# Shaping a minibinder for a Desulfonauticus protein

The starting design is a helical, 72-residue minibinder that lays its third helix across the target, a zinc- or iron-chelating domain-containing protein from Desulfonauticus.

Target sequence: MDKEIFYCQKCGHCCEGKGGIVVSLEEQNKISSFLNLSIEQFQKKYLEKNQDKDVIKTKNNVCIFFDPKKGCGIHPVKPKVCAAWPFFRGNLVDENAFEMAKTYCPGINKNVSFEKFKKYGISYLKENNLICEEKKGPTALQIKDLL

Starting binder: MIEAKIAFLRNKSSSSALRWLLEELEEWFSSGKLSKKPIQRALIRLQQFDIPDEEFREATKILEEILKEYFQ

The predicted pose of the binder on its target:
Amino acid sequence: MDKEIFYCQKCGHCCEGKGGIVVSLEEQNKISSFLNLSIEQFQKKYLEKNQDKDVIKTKNNVCIFFDPKKGCGIHPVKPKVCAAWPFFRGNLVDENAFEMAKTYCPGINKNVSFEKFKKYGISYLKENNLICEEKKGPTALQIKDLL
Amino acid sequence: MIEAKIAFLRNKSSSSALRWLLEELEEWFSSGKLSKKPIQRALIRLQQFDIPDEEFREATKILEEILKEYFQ
């Protein structure tokens, strides 16, 4: 990650909110291995169902893995949608959305232009395999038409 | 009329994540304490949902309309 564009300040804003982060079985395997848990132990302790999808639990409306002092406790193995922030599709296609994201997330360099942010973000998502097919995952990752 | 659009989408959506987000918006309207940050968070959270494209577009339009009407 180019820190002159984005550097996480561990503020927790992106970890707030109900609805949970949907995690695939592949992501569950990566996270459970990182935590030294069996997949079953991980699912029981950290996941809940939301409409037949496995989502990471929240506690007091915040992701269960967020710690106010340390940030995300699974930062090296974050789910794809978490790893993709701030380069969500909306922030790459709409300059007003990008400017709004800068006010929301202190990790986005205030001086980076929309064009530089968009160009870097598309490349970053591609290089890190963080792209979904249209209508086959979170909207944030559906950027194939931007390539 | 924005509140009516929120309630209509909430009632027709089969997504519990989207219904929950829309319920928070309804509570936000009823609170009388209008601010930009909950709407910005909702726009970010909405992109993380795996929901039908039509519902995503409708919810996005509602949130953008709120920003335009109340926080321009």

On that helix, binder I44 rests against the target's aromatic W85, F88 and Y104, while binder Q47 hydrogen-bonds to target backbone. Helix 2 lies along the target's G17–G19 loop, and helix 4 adds scattered contacts.

All structures and binding changes here are computed predictions, not laboratory measurements. Each round mutates the reference, meaning the best binder so far.

## Round 1

What do Q40Y and R45Y do to binding?

Result: They enhance predicted binding, and this variant becomes the reference.

Binder Y40 leaves target M100 and T103 to sit against H13, W85 and Y104, hydrogen-bonding to W85. Binder Y45 trades a hydrogen bond to the target's K18 backbone for contact with G19. Aromatic packing may help, but the binder also shifts, and neither tyrosine can be credited alone.

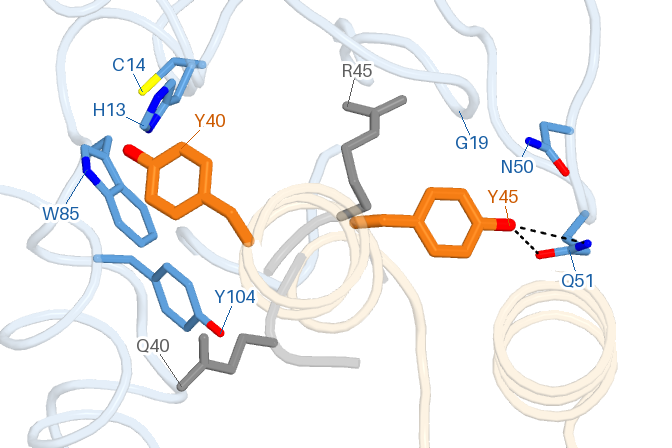
R45Y and Q40Y, with old side chains gray, new ones orange, and target residues including H13, G19, W85 and Y104 blue. These views use one predicted model apiece and draw its polar contacts as dashes; the text counts only contacts that most of the models share.

## Round 2

True or false: would L43Y, F49Y and D50E cost some binding?

Result: True, predicted binding drops.

Binder Y43 gains a hydrogen bond to target N91, while binder Q47 loses its bonds to that residue. D50E gives up the salt bridge with target K53. The new contacts apparently fail to repay these losses.

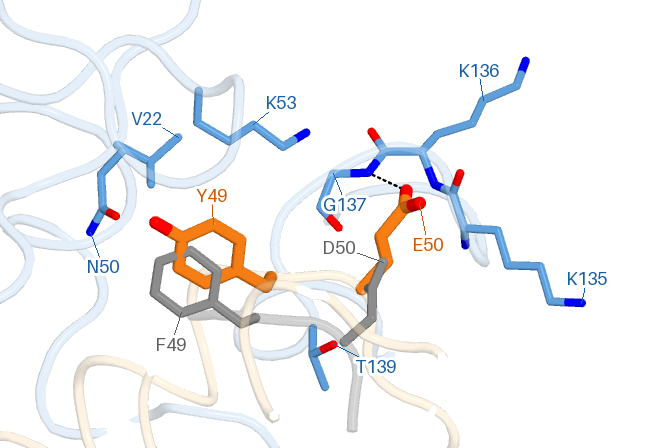
F49Y and D50E near target V22, K53, K135 and T139.

## Round 3

Is the A17Q, L43K, Q47I variant going to bind worse?

Result: Yes, it is predicted to be far worse.

The variant cannot be placed reliably, so its contacts are unknown. In the reference, binder Q47 hydrogen-bonds to target G90 and N91. An isoleucine side chain cannot do that, which is one possible cause.

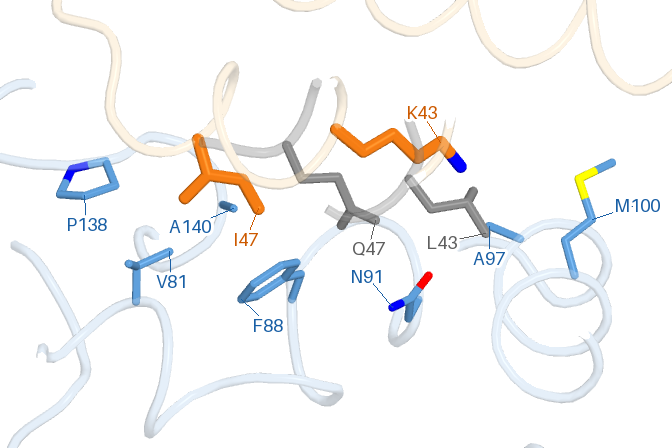
Q47I and L43K with target F88, N91, A97 and M100.

## Round 4

Is the combination of Q47S, F49Y and D50L an upgrade?

Result: No, a predicted downgrade.

Binder S47 still touches target F88 but seems too short to bond with G90 and N91. Uncharged binder L50 meets target K135 and forfeits the K53 salt bridge. Either loss could matter.

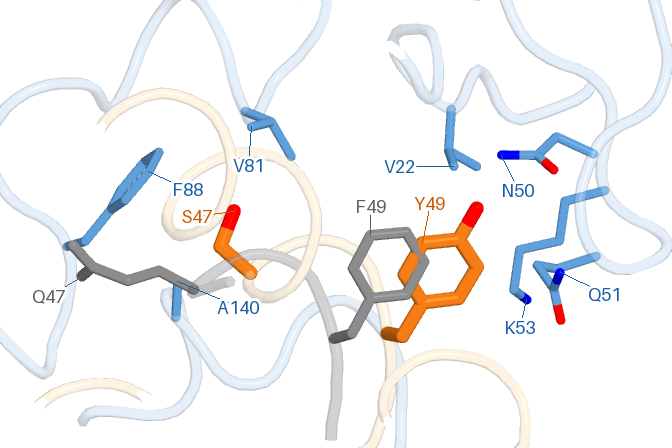
F49Y and Q47S near target Q51, K53 and F88.

## Round 5

Do E24W, K37N and F56N improve binding, or are they a liability?

Result: They are a large predicted liability.

No dependable binding arrangement emerges. The mutations remove the charges that pair with target K18 and E16, along with the ring that lies against target G90, D94 and A97. Their effects cannot be separated here.

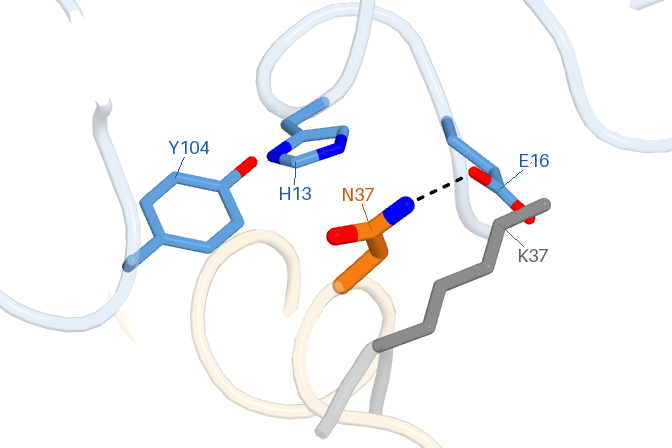
K37N with target H13, E16 and Y104.

## Round 6

Should I39Y and L43M be carried forward?

Result: No, they seem to undermine modelled binding.

Binder I39 touches target Y104, whereas Y39 finds no lasting partner. Binder M43 only grazes target M100, where leucine fits closely. Looser hydrophobic packing may explain the decline.

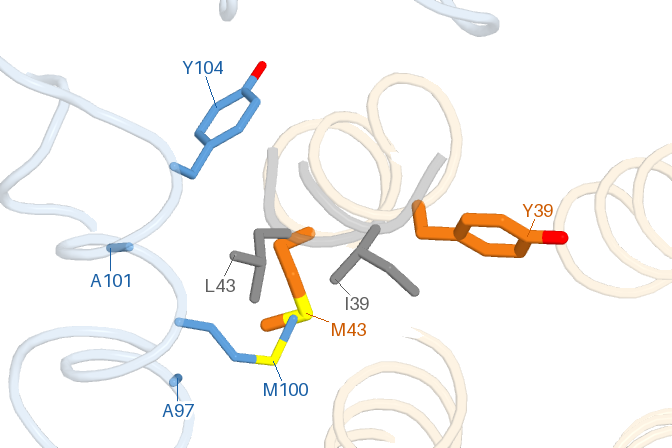
L43M and I39Y near target A97, M100, A101 and Y104.

## Round 7

What does F56H do to binding?

Result: It greatly impairs predicted binding.

This mutation alone leaves the binder without a reliable placement. Binder F56 covers target G90, D94 and A97. Glycine and alanine offer a shallow surface that plausibly suits a nonpolar ring better than the smaller, more polar histidine.

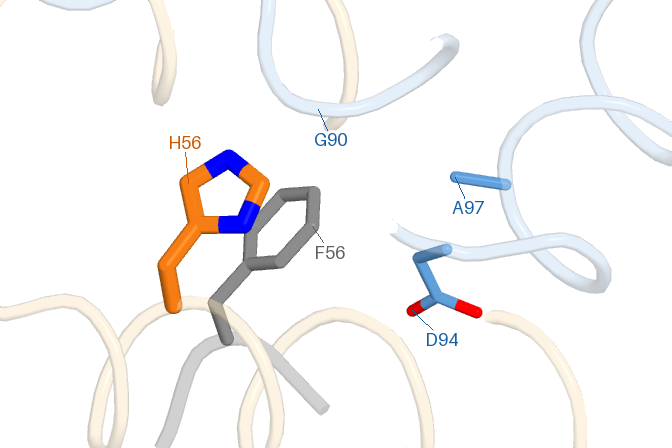
F56H with target G90, D94 and A97.

## Round 8

True or false: would Q47N, F56S and E64N cost some binding?

Result: True, some predicted binding is lost.

Binder N47, one carbon shorter than glutamine, still bonds to target G90 but no longer to N91. Binder S56 has no lasting contact. Binder N64 settles against target M100, apparently without making up the difference.

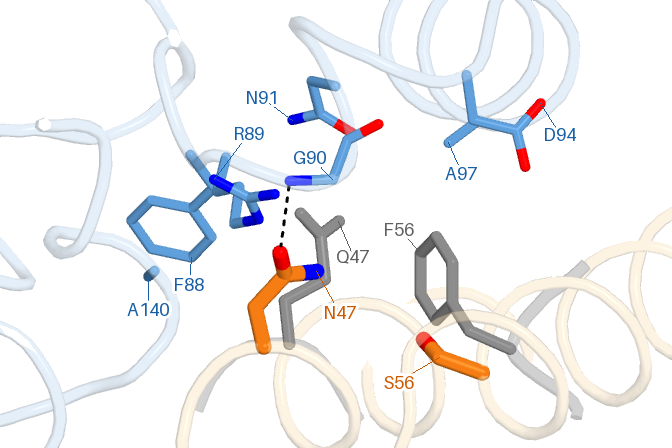
Q47N and F56S near target G90, N91, D94 and A97.

## Round 9

Is the I44R variant going to bind worse?

Result: No, it is predicted to bind better and becomes the reference.

Binder R44 keeps isoleucine's contacts with target W85 and F88 and adds hydrogen bonds to the backbone of target H13, C14 and E16. Arginine probably suits both parts of this site: its long stem can lie against rings while its tip donates hydrogen bonds to carbonyls. Elsewhere, binder D53 gains a salt bridge with target R89.

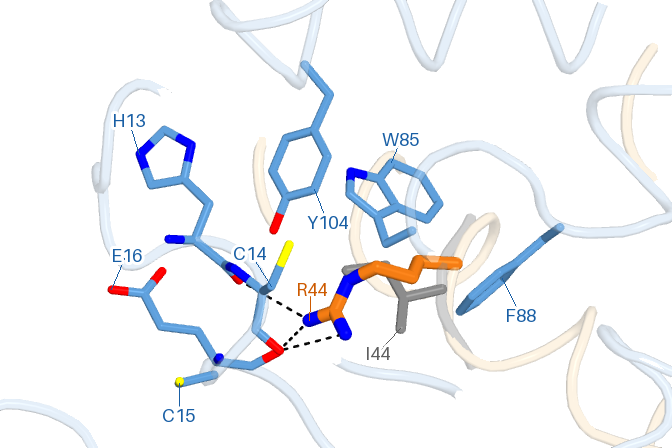
I44R near target H13, C14, E16, W85 and F88.

## Round 10

Is R44Y an upgrade?

Result: No, a computed downgrade.

Binder Y44 still touches target C14, W85 and F88, but the hydrogen bonds to target backbone disappear. This supports the idea that arginine's advantage comes from its polar tip more than its bulk.

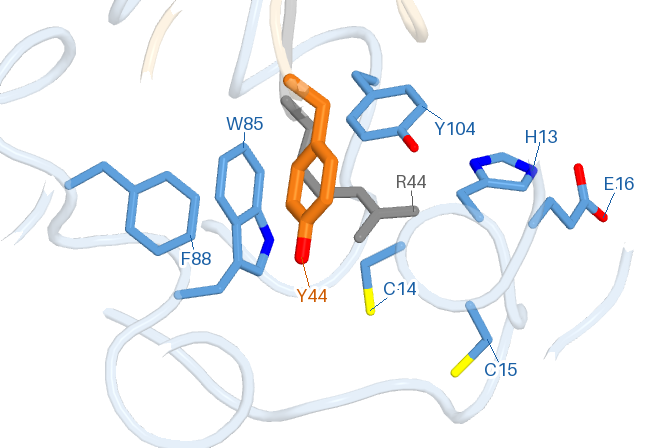
R44Y near target C14, E16, W85 and F88.

## Round 11

Do Y40Q, R44T and Y45K improve binding, or are they a liability?

Result: They are predicted to be a severe liability.

Binder Q40 loses contact with target T103 and Y104, and the short binder T44 makes none of arginine's hydrogen bonds. The binder shifts, and although its K45 bonds to the backbone of target C14 and E16, that seems a poor substitute.

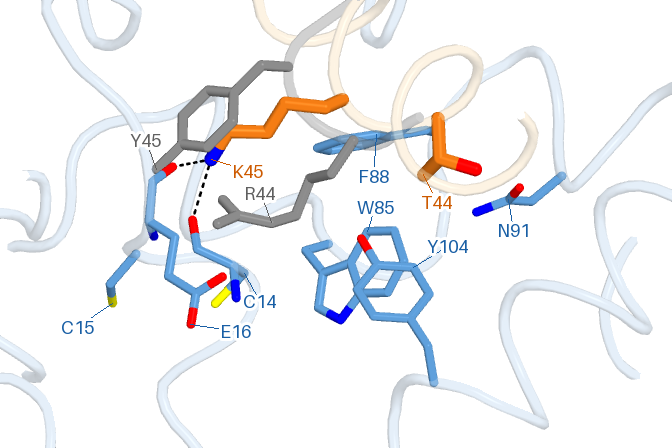
Y45K and R44T near target C14, E16, W85 and Y104.

## Round 12

Should S16D be carried forward?

Result: It is optional, since predicted binding seems about the same. The reference keeps serine.

Binder S16 hydrogen-bonds to target Q51, which aspartate only brushes. That bond probably contributes little.

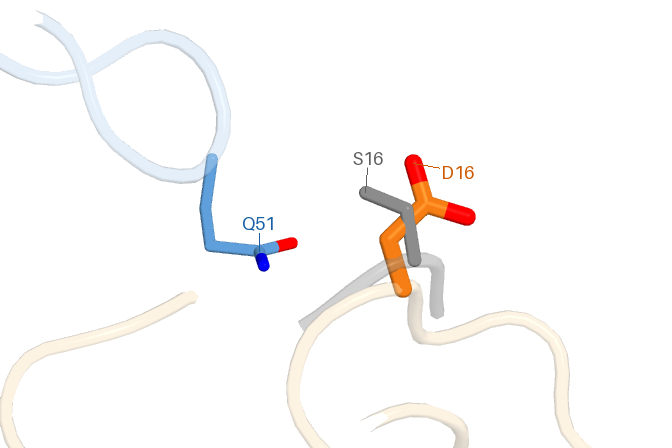
S16D beside target Q51.

## Round 13

What does T60K do to binding?

Result: It impairs predicted binding.

Binder K60 replaces a hydrogen bond to target D94 with a salt bridge and touches target A97 in place of M100. Binder F49 also loses contacts with target Q51 and T139. Accommodating the long lysine may cost more than the charge pair returns.

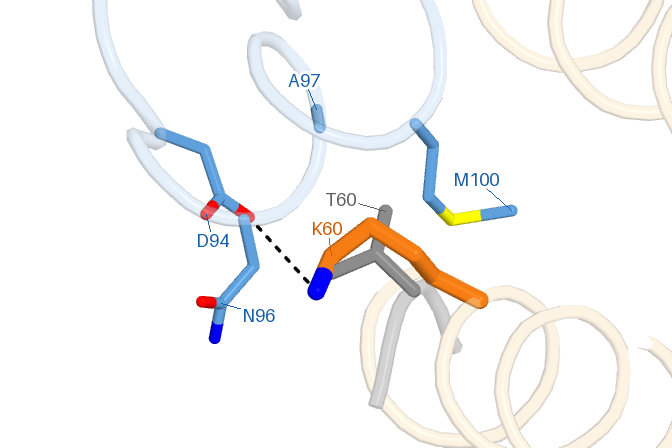
T60K near target D94, N96, A97 and M100.

## Round 14

True or false: would Q47S and K61H cost some binding?

Result: True, and the predicted loss is large.

Binder H61 gains a hydrogen bond to target N96, but binder S47 again lacks the bonds to target G90 and N91. The pattern suggests that glutamine matters, although none of these variants changes it alone.

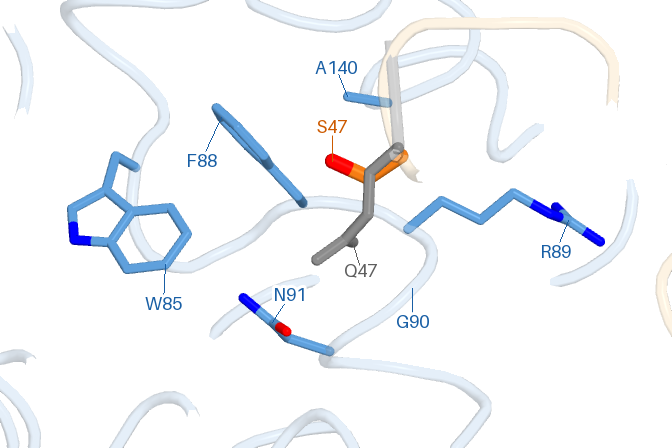
Q47S near target F88, G90, N91 and A140.

## Round 15

Is the R41Q, Q48E, D50P variant going to bind worse?

Result: Yes, modelled binding is much worse.

All three new residues only skim the target. Salt bridges with target E16 and K53 vanish, as do hydrogen bonds to the backbone of target G20 and V22. Unlike glutamine, a charged glutamate side chain cannot donate to carbonyls, which may account for part of the loss.

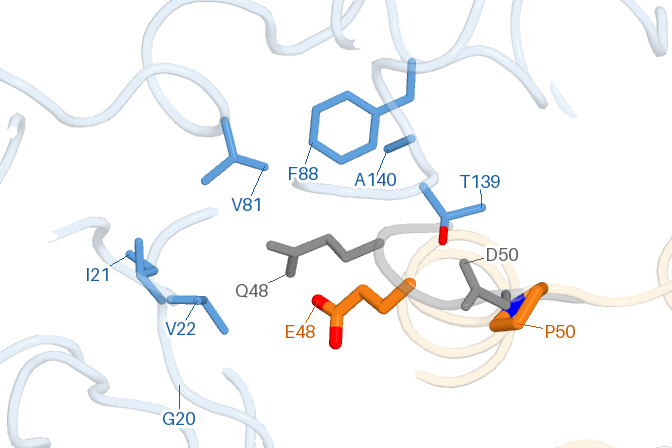
Q48E and D50P near target G20, V22 and T139.

## Round 16

Is F56Y with E64F an upgrade?

Result: No, a steep predicted downgrade.

Binder F64 gains packing against target N96 and M100, but binder Y56 loses target D94 and A97 and scarcely reaches G90. The added hydroxyl may fit poorly there, though F64 could share the blame.

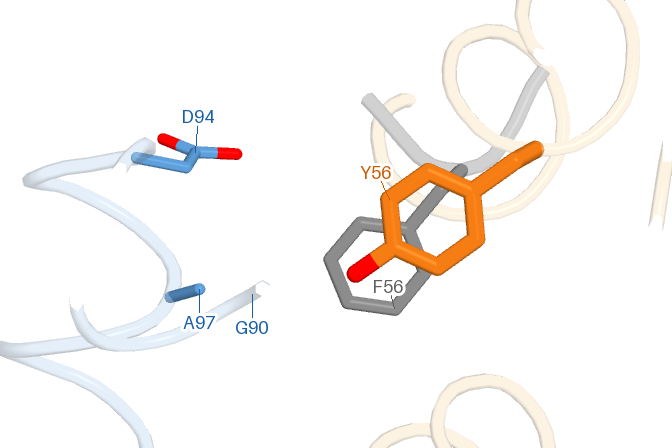
F56Y near target G90, D94 and A97.

## Round 17

Do W28Y, L43H and E64I improve binding, or are they a liability?

Result: They improve predicted binding, and this variant becomes the reference.

Binder H43 keeps leucine's contacts with target A97 and M100, extends to A101 and Y104, and hydrogen-bonds to Y104 and the A97 backbone. Binder I64 rests against target N96, while binder position 28 makes no lasting contact before or after. Histidine offers the most visible explanation, but its effect is not isolated.

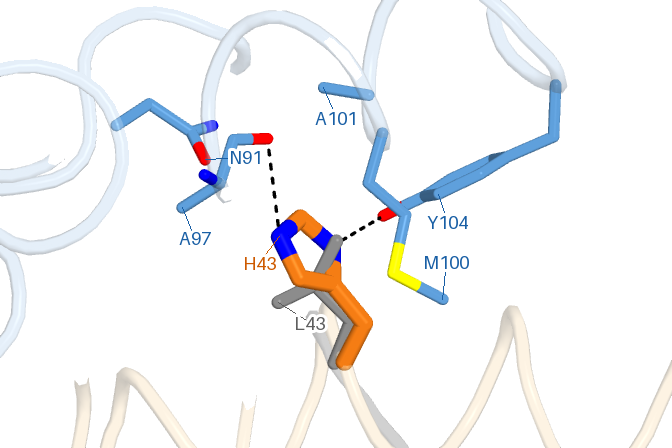
L43H near target A97, M100, A101 and Y104.

## The best design

The best design overall carries W28Y, Q40Y, L43H, I44R, R45Y and E64I. It is predicted to bind far better than the start, with a confidently modelled interface.

Final binder: MIEAKIAFLRNKSSSSALRWLLEELEEYFSSGKLSKKPIYRAHRYLQQFDIPDEEFREATKILIEILKEYFQ

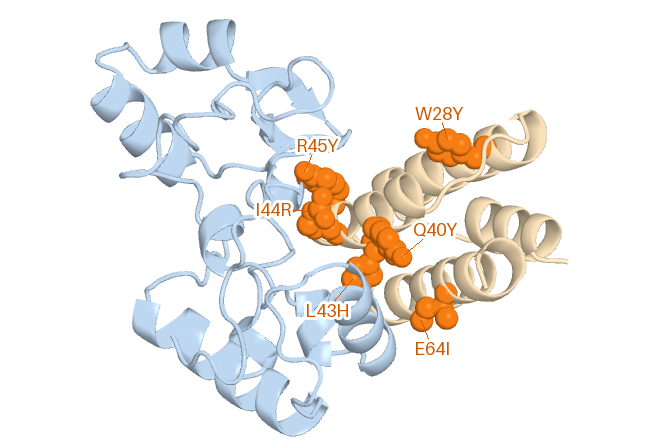
The final complex, with the target pale blue, the binder pale orange and side chains that differ from the start as orange spheres.

## What this target wants

The predictions favor a binder whose third helix combines packing with hydrogen bonds to exposed target backbone. The clearest preferences, each tested by a single mutation, are arginine at binder position 44, reaching the target's H13–E16 backbone, and phenylalanine at 56 on helix 4, covering target G90 and A97.

Grouped mutations give weaker evidence for glutamines as hydrogen-bond donors at binder positions 47 and 48, tyrosines at 40 and 45, and a histidine at 43 that both packs and bonds. They also favor keeping binder E24, R41 and D50 opposite the complementary charges of target K18, E16 and K53.

The predictions argue against shortening binder Q47, making F56 more polar, replacing R44 with a side chain that only packs, or putting lysine at 60. An added contact is best judged together with the contacts it displaces.